How does a binder grip a surface where greasy side chains sit among charged ones? This site on an ABM domain-containing protein mixes leucine, proline and phenylalanine with glutamate, lysine and arginine, so a nanobody must cover the hydrocarbon without burying charges that lack partners. Every structure here is modelled, and computation, not measurement, decides whether a change helps, harms or preserves binding.

Target: MICRYAFFVGTVREGMDEAMRDYVMETMLPLWRRFDGAEQVRVLFGVEQDPDGDPIPLVLAISYQDEAAMNKALESPARYEAKELLPGFFERFLDGHLLHYVMEINSFEPDRS

Starting nanobody: QVQLQESGGGLVQPGGSLRLSCAASGFTVSDYYMSWVRQAPGEGREWVSGISAGGGFTDYADSVKGRFTIARDNVKNTLYLLMDSLKSDDTAVYYCAKRDGDPETGSPTPNRSWGQGTQVTVSS

Predicted starting complex, target first:
Amino acid sequence: MICRYAFFVGTVREGMDEAMRDYVMETMLPLWRRFDGAEQVRVLFGVEQDPDGDPIPLVLAISYQDEAAMNKALESPARYEAKELLPGFFERFLDGHLLHYVMEINSFEPDRS
Amino acid sequence: QVQLQESGGGLVQPGGSLRLSCAASGFTVSDYYMSWVRQAPGEGREWVSGISAGGGFTDYADSVKGRFTIARDNVKNTLYLLMDSLKSDDTAVYYCAKRDGDPETGSPTPNRSWGQGTQVTVSS
């Protein structure tokens, strides 16, 4: 199981925090949910961070069974539609850029003692 | 050379209509996110509307939703802003903007190309 993280790094433009969250949930998320082969789609909004860290107001985390499933999703029509929205997203909401990390998932239940 | 030339501004009464044009040269408008931005006297620039490279997605500032329409003609390589139900608050210089850079490369390039603008004045 792997996850491709998209870190939206930067400062939300003045007064745009609520509008950005609405746009993400109403316009971008429906496209992300249509990525072929995706196991789970998570949208993470920043709540708190260390003061010296780069600001990260938004993270998209999409999990896949393996790299083959991920590569298939990246070729789907919905992925290209979502990519088409990115320049407008940054112009309107975010002074920043996008970073991707692909990571292996190892999941465990917490201890219940 | 990338060049953008806005036209179609003028003096109009409240409730009136105008169509702004942005003639582009040196690039193909359908390959880029294109936008209209305005600047009222003594104020900063305000994003008004944008259209995606593929043309499938358009968006508007809340202050102009339902009154303005962004469009483009790929044959003429021209961006338009159709403005209806104009108000005095719409008085500004309107700029056409081309956004450069690919945010997925980790190199965020700000919007680098603007026209000289066209004045829209709404007064009774």

Numbering runs sequentially along each chain, without an antibody scheme. Each candidate is made from, and compared with, the working design, the best so far.

What does G55R+N111H do? In the binder's CDR2, the Gly55 backbone hydrogen-bonds to target Glu84, while Asn111 in CDR3 has no lasting contact.

Result: The pair is predicted to be neutral and is set aside. Arg55 forms a salt bridge with target Glu81 and His111 stays free, but binder Ser52 and Gly54 lose their hydrogen bonds to Glu84. Gains and losses may cancel.

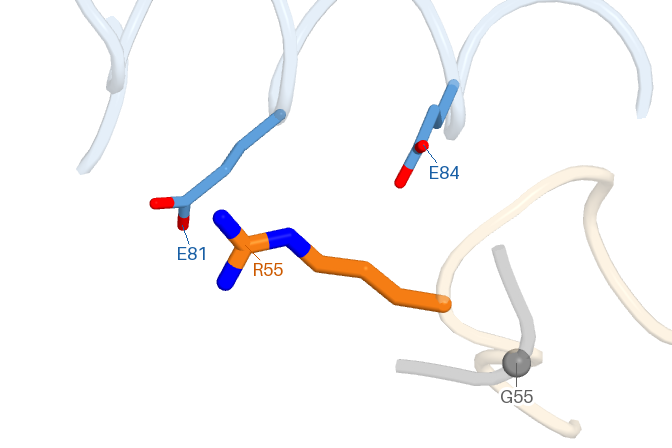
G55R beside target Glu81 and Glu84, with the old side chain gray, the new one orange and target residues blue. Throughout, dashed lines are the polar contacts of just the one model drawn; the text goes by what most predictions agree on, which may be fewer bonds.

What about R99I? This CDR3 arginine lies against target Pro87, Phe90 and Glu91, close to the like-charged Arg13.

Result: Predicted binding is improved, and R99I enters the working design. Ile99 still touches Pro87 and Glu91. Relief from repulsion probably outweighs the loss of the Phe90 contact and of some CDR2 bonds to target Glu84.

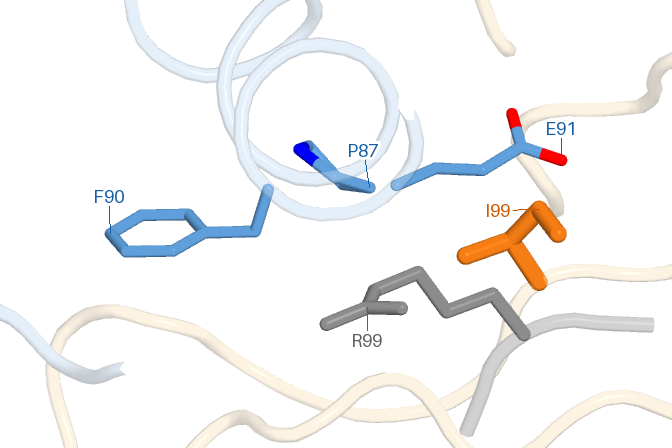
R99I with target Pro87, Phe90 and Glu91.

How does A97H fare? Binder Ala97, at the base of CDR3, makes no persistent contact.

Result: Predicted binding is essentially unchanged, so alanine stays. The histidine hydrogen-bonds to target Glu91, while binder Asp59 loses touch with target Tyr23, possibly an even trade.

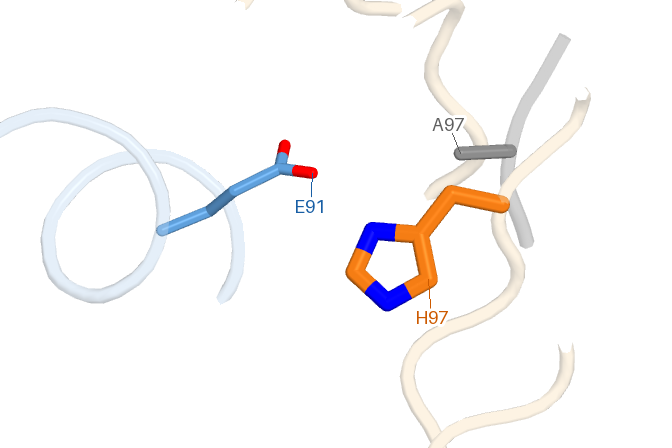
A97H with target Glu91.

What follows from A53V? Ala53 in CDR2 only grazes target Glu84.

Result: The candidate is inferior by the score. Valine gains no real contact, and the neighbouring Gly54 loses its backbone hydrogen bond to Glu84, suggesting that the branched side chain disturbs the loop.

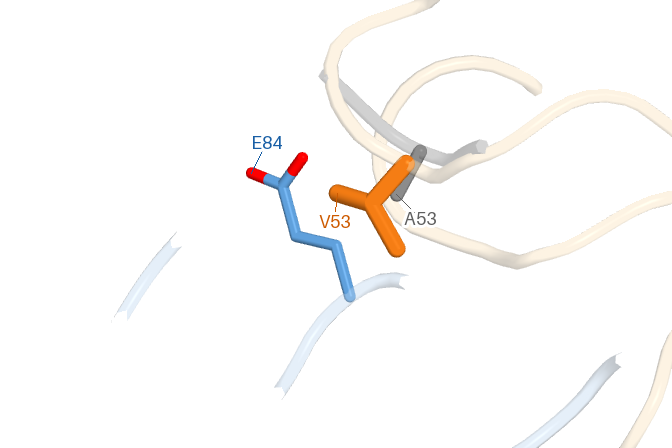
A53V with target Glu84.

What happens with Y33L+R112H? Tyr33 in CDR1 rests on target Pro87 and Gly88, and Arg112 in CDR3 sits near target Arg13.

Result: The pair is predicted to be strongly deleterious. The nanobody cannot be placed reliably, so contacts offer no explanation and neither change can be singled out.

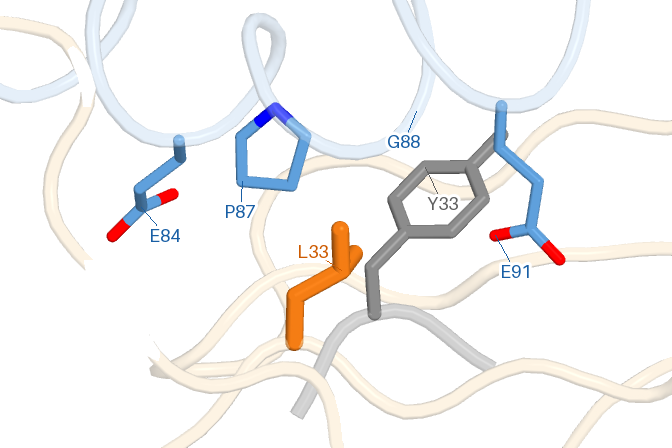
Y33L with target Glu84, Pro87, Gly88 and Glu91.

And the charge reversal E104R? Glu104 in CDR3 forms a salt bridge with target Arg79 and touches Lys83, Leu86 and His100.

Result: Predicted binding is reduced. Arg104 merely brushes Lys83, and the salt bridge is gone. A positive side chain is probably unwelcome beside these basic target residues.

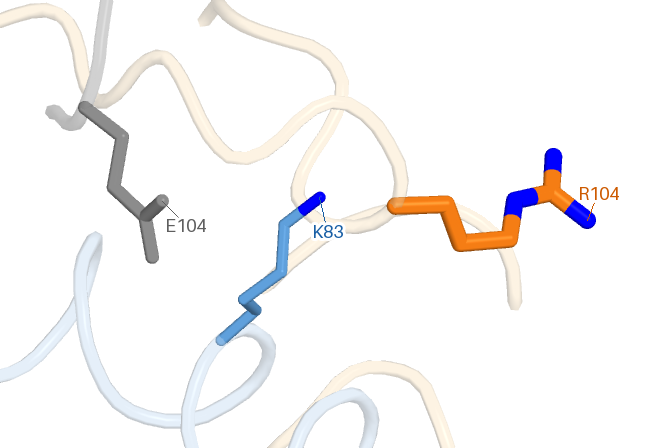
E104R with target Lys83, the old binder laid onto the new pose.

What does G101I do? Gly101 in CDR3 has no stable partner on the target.

Result: This candidate is superior by the score and becomes the working design. Ile101 meets target Pro87 and the pose shifts. The backbone of binder Pro103 now hydrogen-bonds to target Lys83, while binder Ser107 touches target His97 and bonds to the Leu98 backbone. The benefit may come from both the nonpolar contact and the reseated loop.

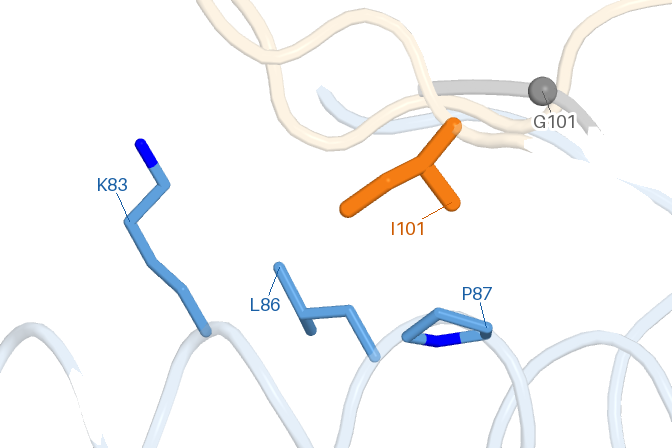
G101I with target Lys83, Leu86 and Pro87.

How about R112K? Binder Arg112 now just skims target Glu91.

Result: The change is predicted to be neutral and is not kept. Lys112 has no regular contact, so this position seems to contribute little.

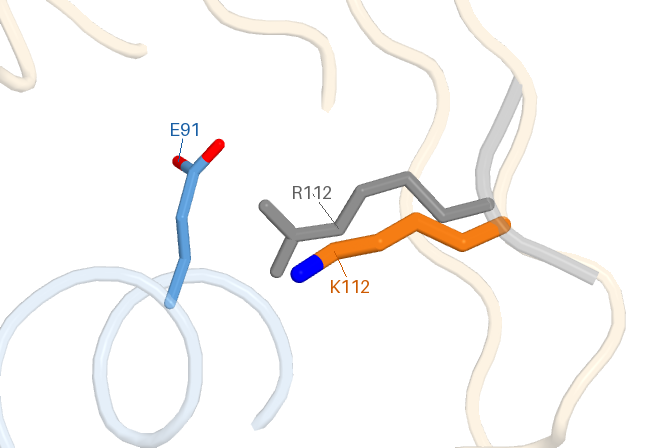
R112K with target Glu91.

What comes of S35R? Ser35 in CDR1 hydrogen-bonds to target Glu91.

Result: Predicted binding is sharply reduced. Arg35 makes a salt bridge with Glu91, but binder Tyr33 loses its hydrogen bond to that glutamate. Despite its complementary charge, arginine probably crowds an arrangement suited to a small residue.

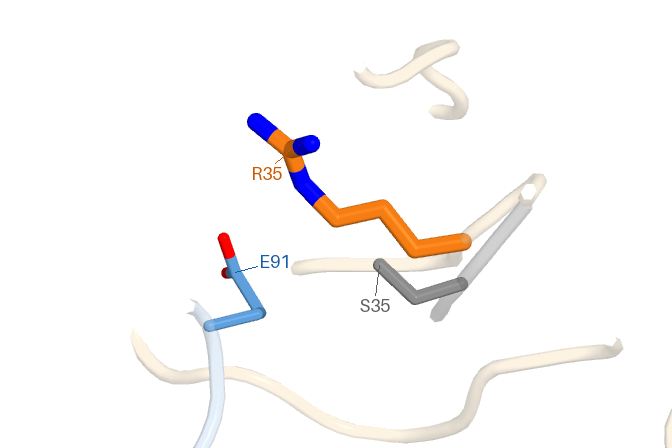
S35R with target Glu91.

What is the effect of I101V? Binder Ile101 leans on target Pro87.

Result: Predicted binding is about the same, and isoleucine is retained. Valine also reaches Pro87, so the extra carbon appears dispensable.

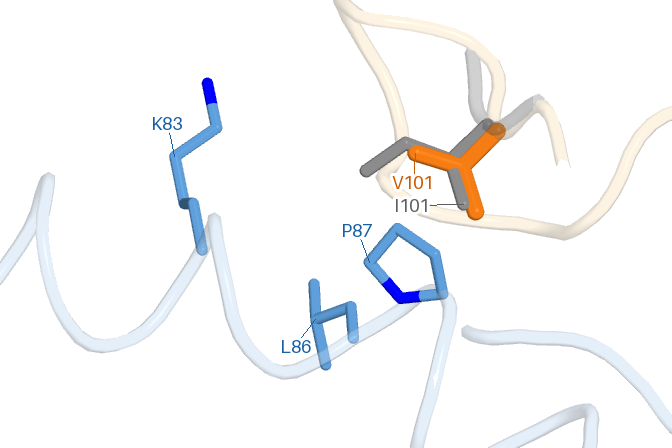
I101V with target Lys83, Leu86 and Pro87.

How does Y33V fare? Binder Tyr33 covers target Pro87 and Gly88 and hydrogen-bonds to Glu91.

Result: The candidate is far inferior by the score. Val33 touches only Pro87, and the nanobody sits differently. Tyrosine's broad ring and hydroxyl probably help fix the orientation, and valine supplies neither.

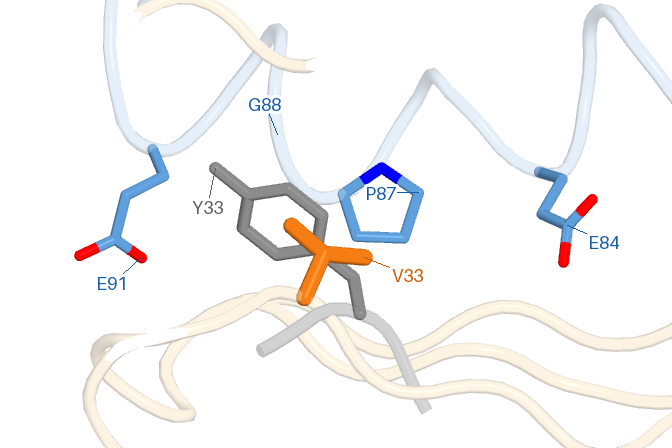
Y33V with target Glu84, Pro87, Gly88 and Glu91.

What about S107L? Ser107 in CDR3 touches target His97 and hydrogen-bonds to the backbone of target Leu98.

Result: The change is predicted to be deleterious. Leu107 lies against Leu98, and binder Pro108 gains contact with target Leu86 and Pro87, but the hydrogen bonds from serine and from binder Pro103 disappear. Added nonpolar contact apparently cannot repay them.

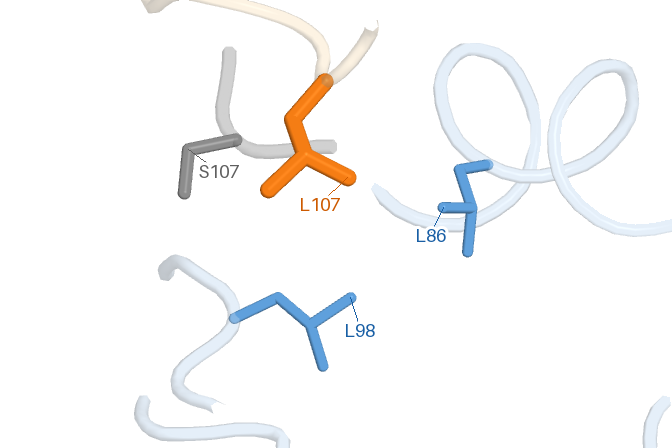
S107L with target Leu86 and Leu98, the old binder laid onto the new pose.

What does S35D do? It replaces the binder serine that hydrogen-bonds to target Glu91.

Result: Predicted binding is reduced. Asp35 puts a negative charge beside Glu91, and binder Tyr33 and Trp47 lose their hydrogen bonds to it, most likely because the acids repel.

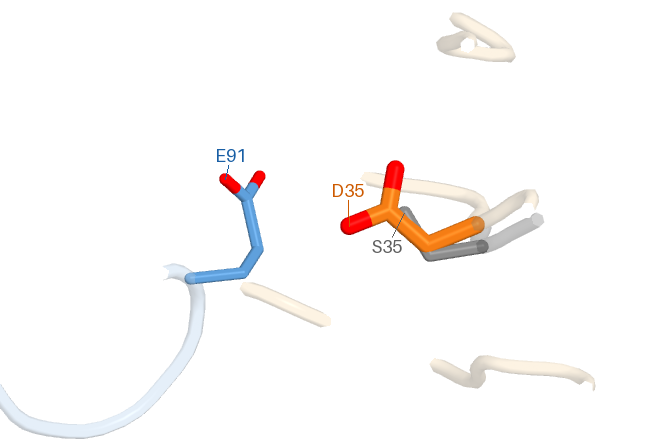
S35D with target Glu91.

And F57G? Phe57 in CDR2 sits against target Leu85.

Result: This change is predicted to be highly deleterious. Glycine holds no contact, which probably leaves a hydrophobic patch uncovered and may also loosen the loop.

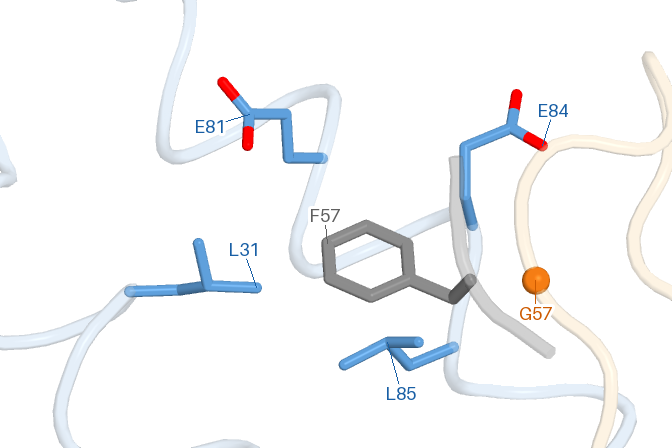
F57G with target Leu31, Glu81, Glu84 and Leu85.

What follows from P108V? Pro108 in CDR3 rests on target Phe90.

Result: The candidate is inferior by the score. Valine still meets Phe90, and binder Ile101 gains target Leu86, but binder Ser107 loses its bond to the target backbone. Proline's rigidity may keep that serine in position.

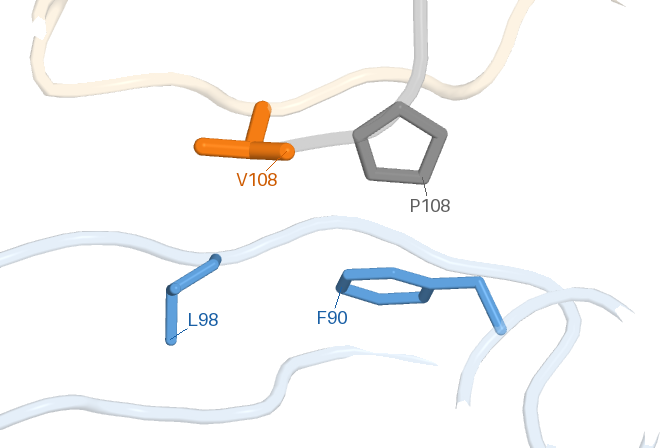
P108V with target Phe90 and Leu98, the old binder laid onto the new pose.

What happens with S52T+A97H? Ser52 in CDR2 has only glancing contact with target Glu84, as does binder Ala97 with target Glu91.

Result: The pair is predicted to be beneficial and joins the working design. Thr52 settles against Glu84, and binder His97 hydrogen-bonds to Glu91. Either contact may help, but the credit cannot be divided: A97H was neutral in an earlier design, and S52T is untested alone.

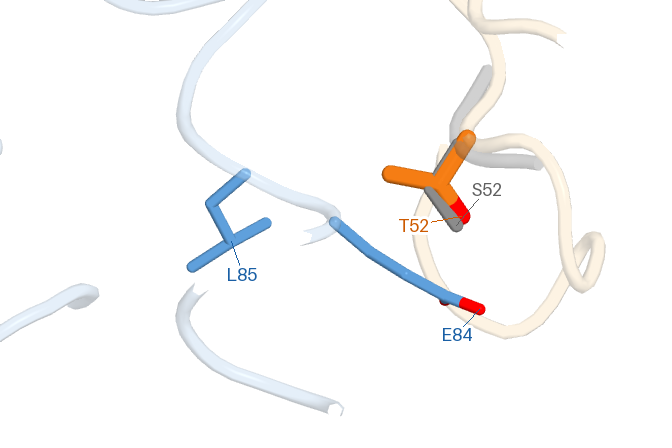
S52T with target Glu84 and Leu85.

How does G106K fare? Gly106 in CDR3 lightly touches target Leu86, Phe90 and Leu98.

Result: Predicted binding is reduced. Lys106 contacts Leu98 and pairs with it backbone to backbone, and binder Ile101 reaches Phe90, yet binder Pro103 loses its bond to target Lys83. The loop may need glycine's flexibility here.

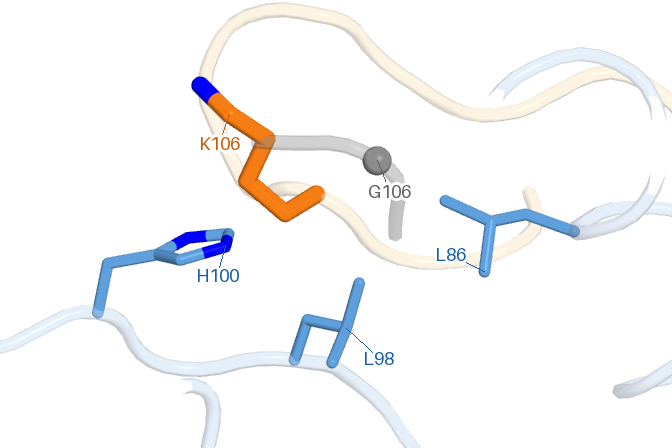
G106K with target Leu86, Leu98 and His100.

The best design overall carries S52T+A97H+R99I+G101I. It is far superior to the start by the score, and its interface is predicted with moderate confidence.

Final nanobody: QVQLQESGGGLVQPGGSLRLSCAASGFTVSDYYMSWVRQAPGEGREWVSGITAGGGFTDYADSVKGRFTIARDNVKNTLYLLMDSLKSDDTAVYYCHKIDIDPETGSPTPNRSWGQGTQVTVSS

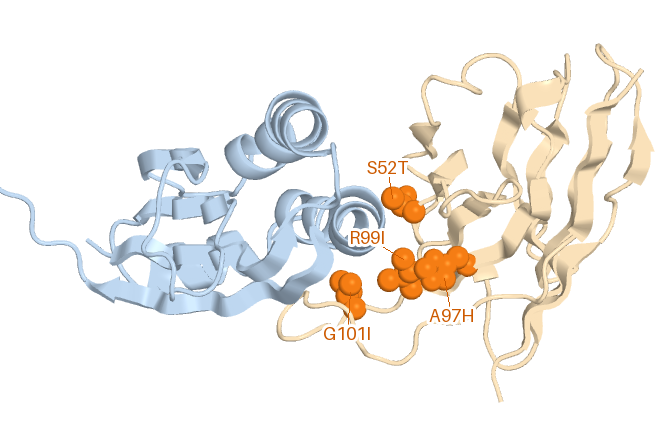
The final complex, with the target pale blue, the binder pale orange and side chains that differ from the start as orange spheres.

What, then, does this target want from a binder? The predictions favor surrounding target Glu91 with hydrogen-bond donors: binder Tyr33, a small Ser35, framework Trp47 and His97. They favor aliphatic side chains over target Pro87, with isoleucine at binder position 99 and isoleucine or valine at 101. Aromatic rings appear especially important, Tyr33 on target Pro87 and Gly88, and Phe57 on target Tyr23, Thr27 and Leu85.

Around this core, binder Thr52 and Gly54 engage target Glu84, and binder Asp59 pairs with target Arg92. In CDR3, the predictions prefer keeping Gly106 and Pro108, with Pro103 bonded to target Lys83 and Ser107 to target Leu98. They disfavor arginine or aspartate at binder position 35, arginine at 99 or 104, valine at 53, removal of the ring at 33 or 57, and extra packing bought at the cost of the loop's hydrogen bonds.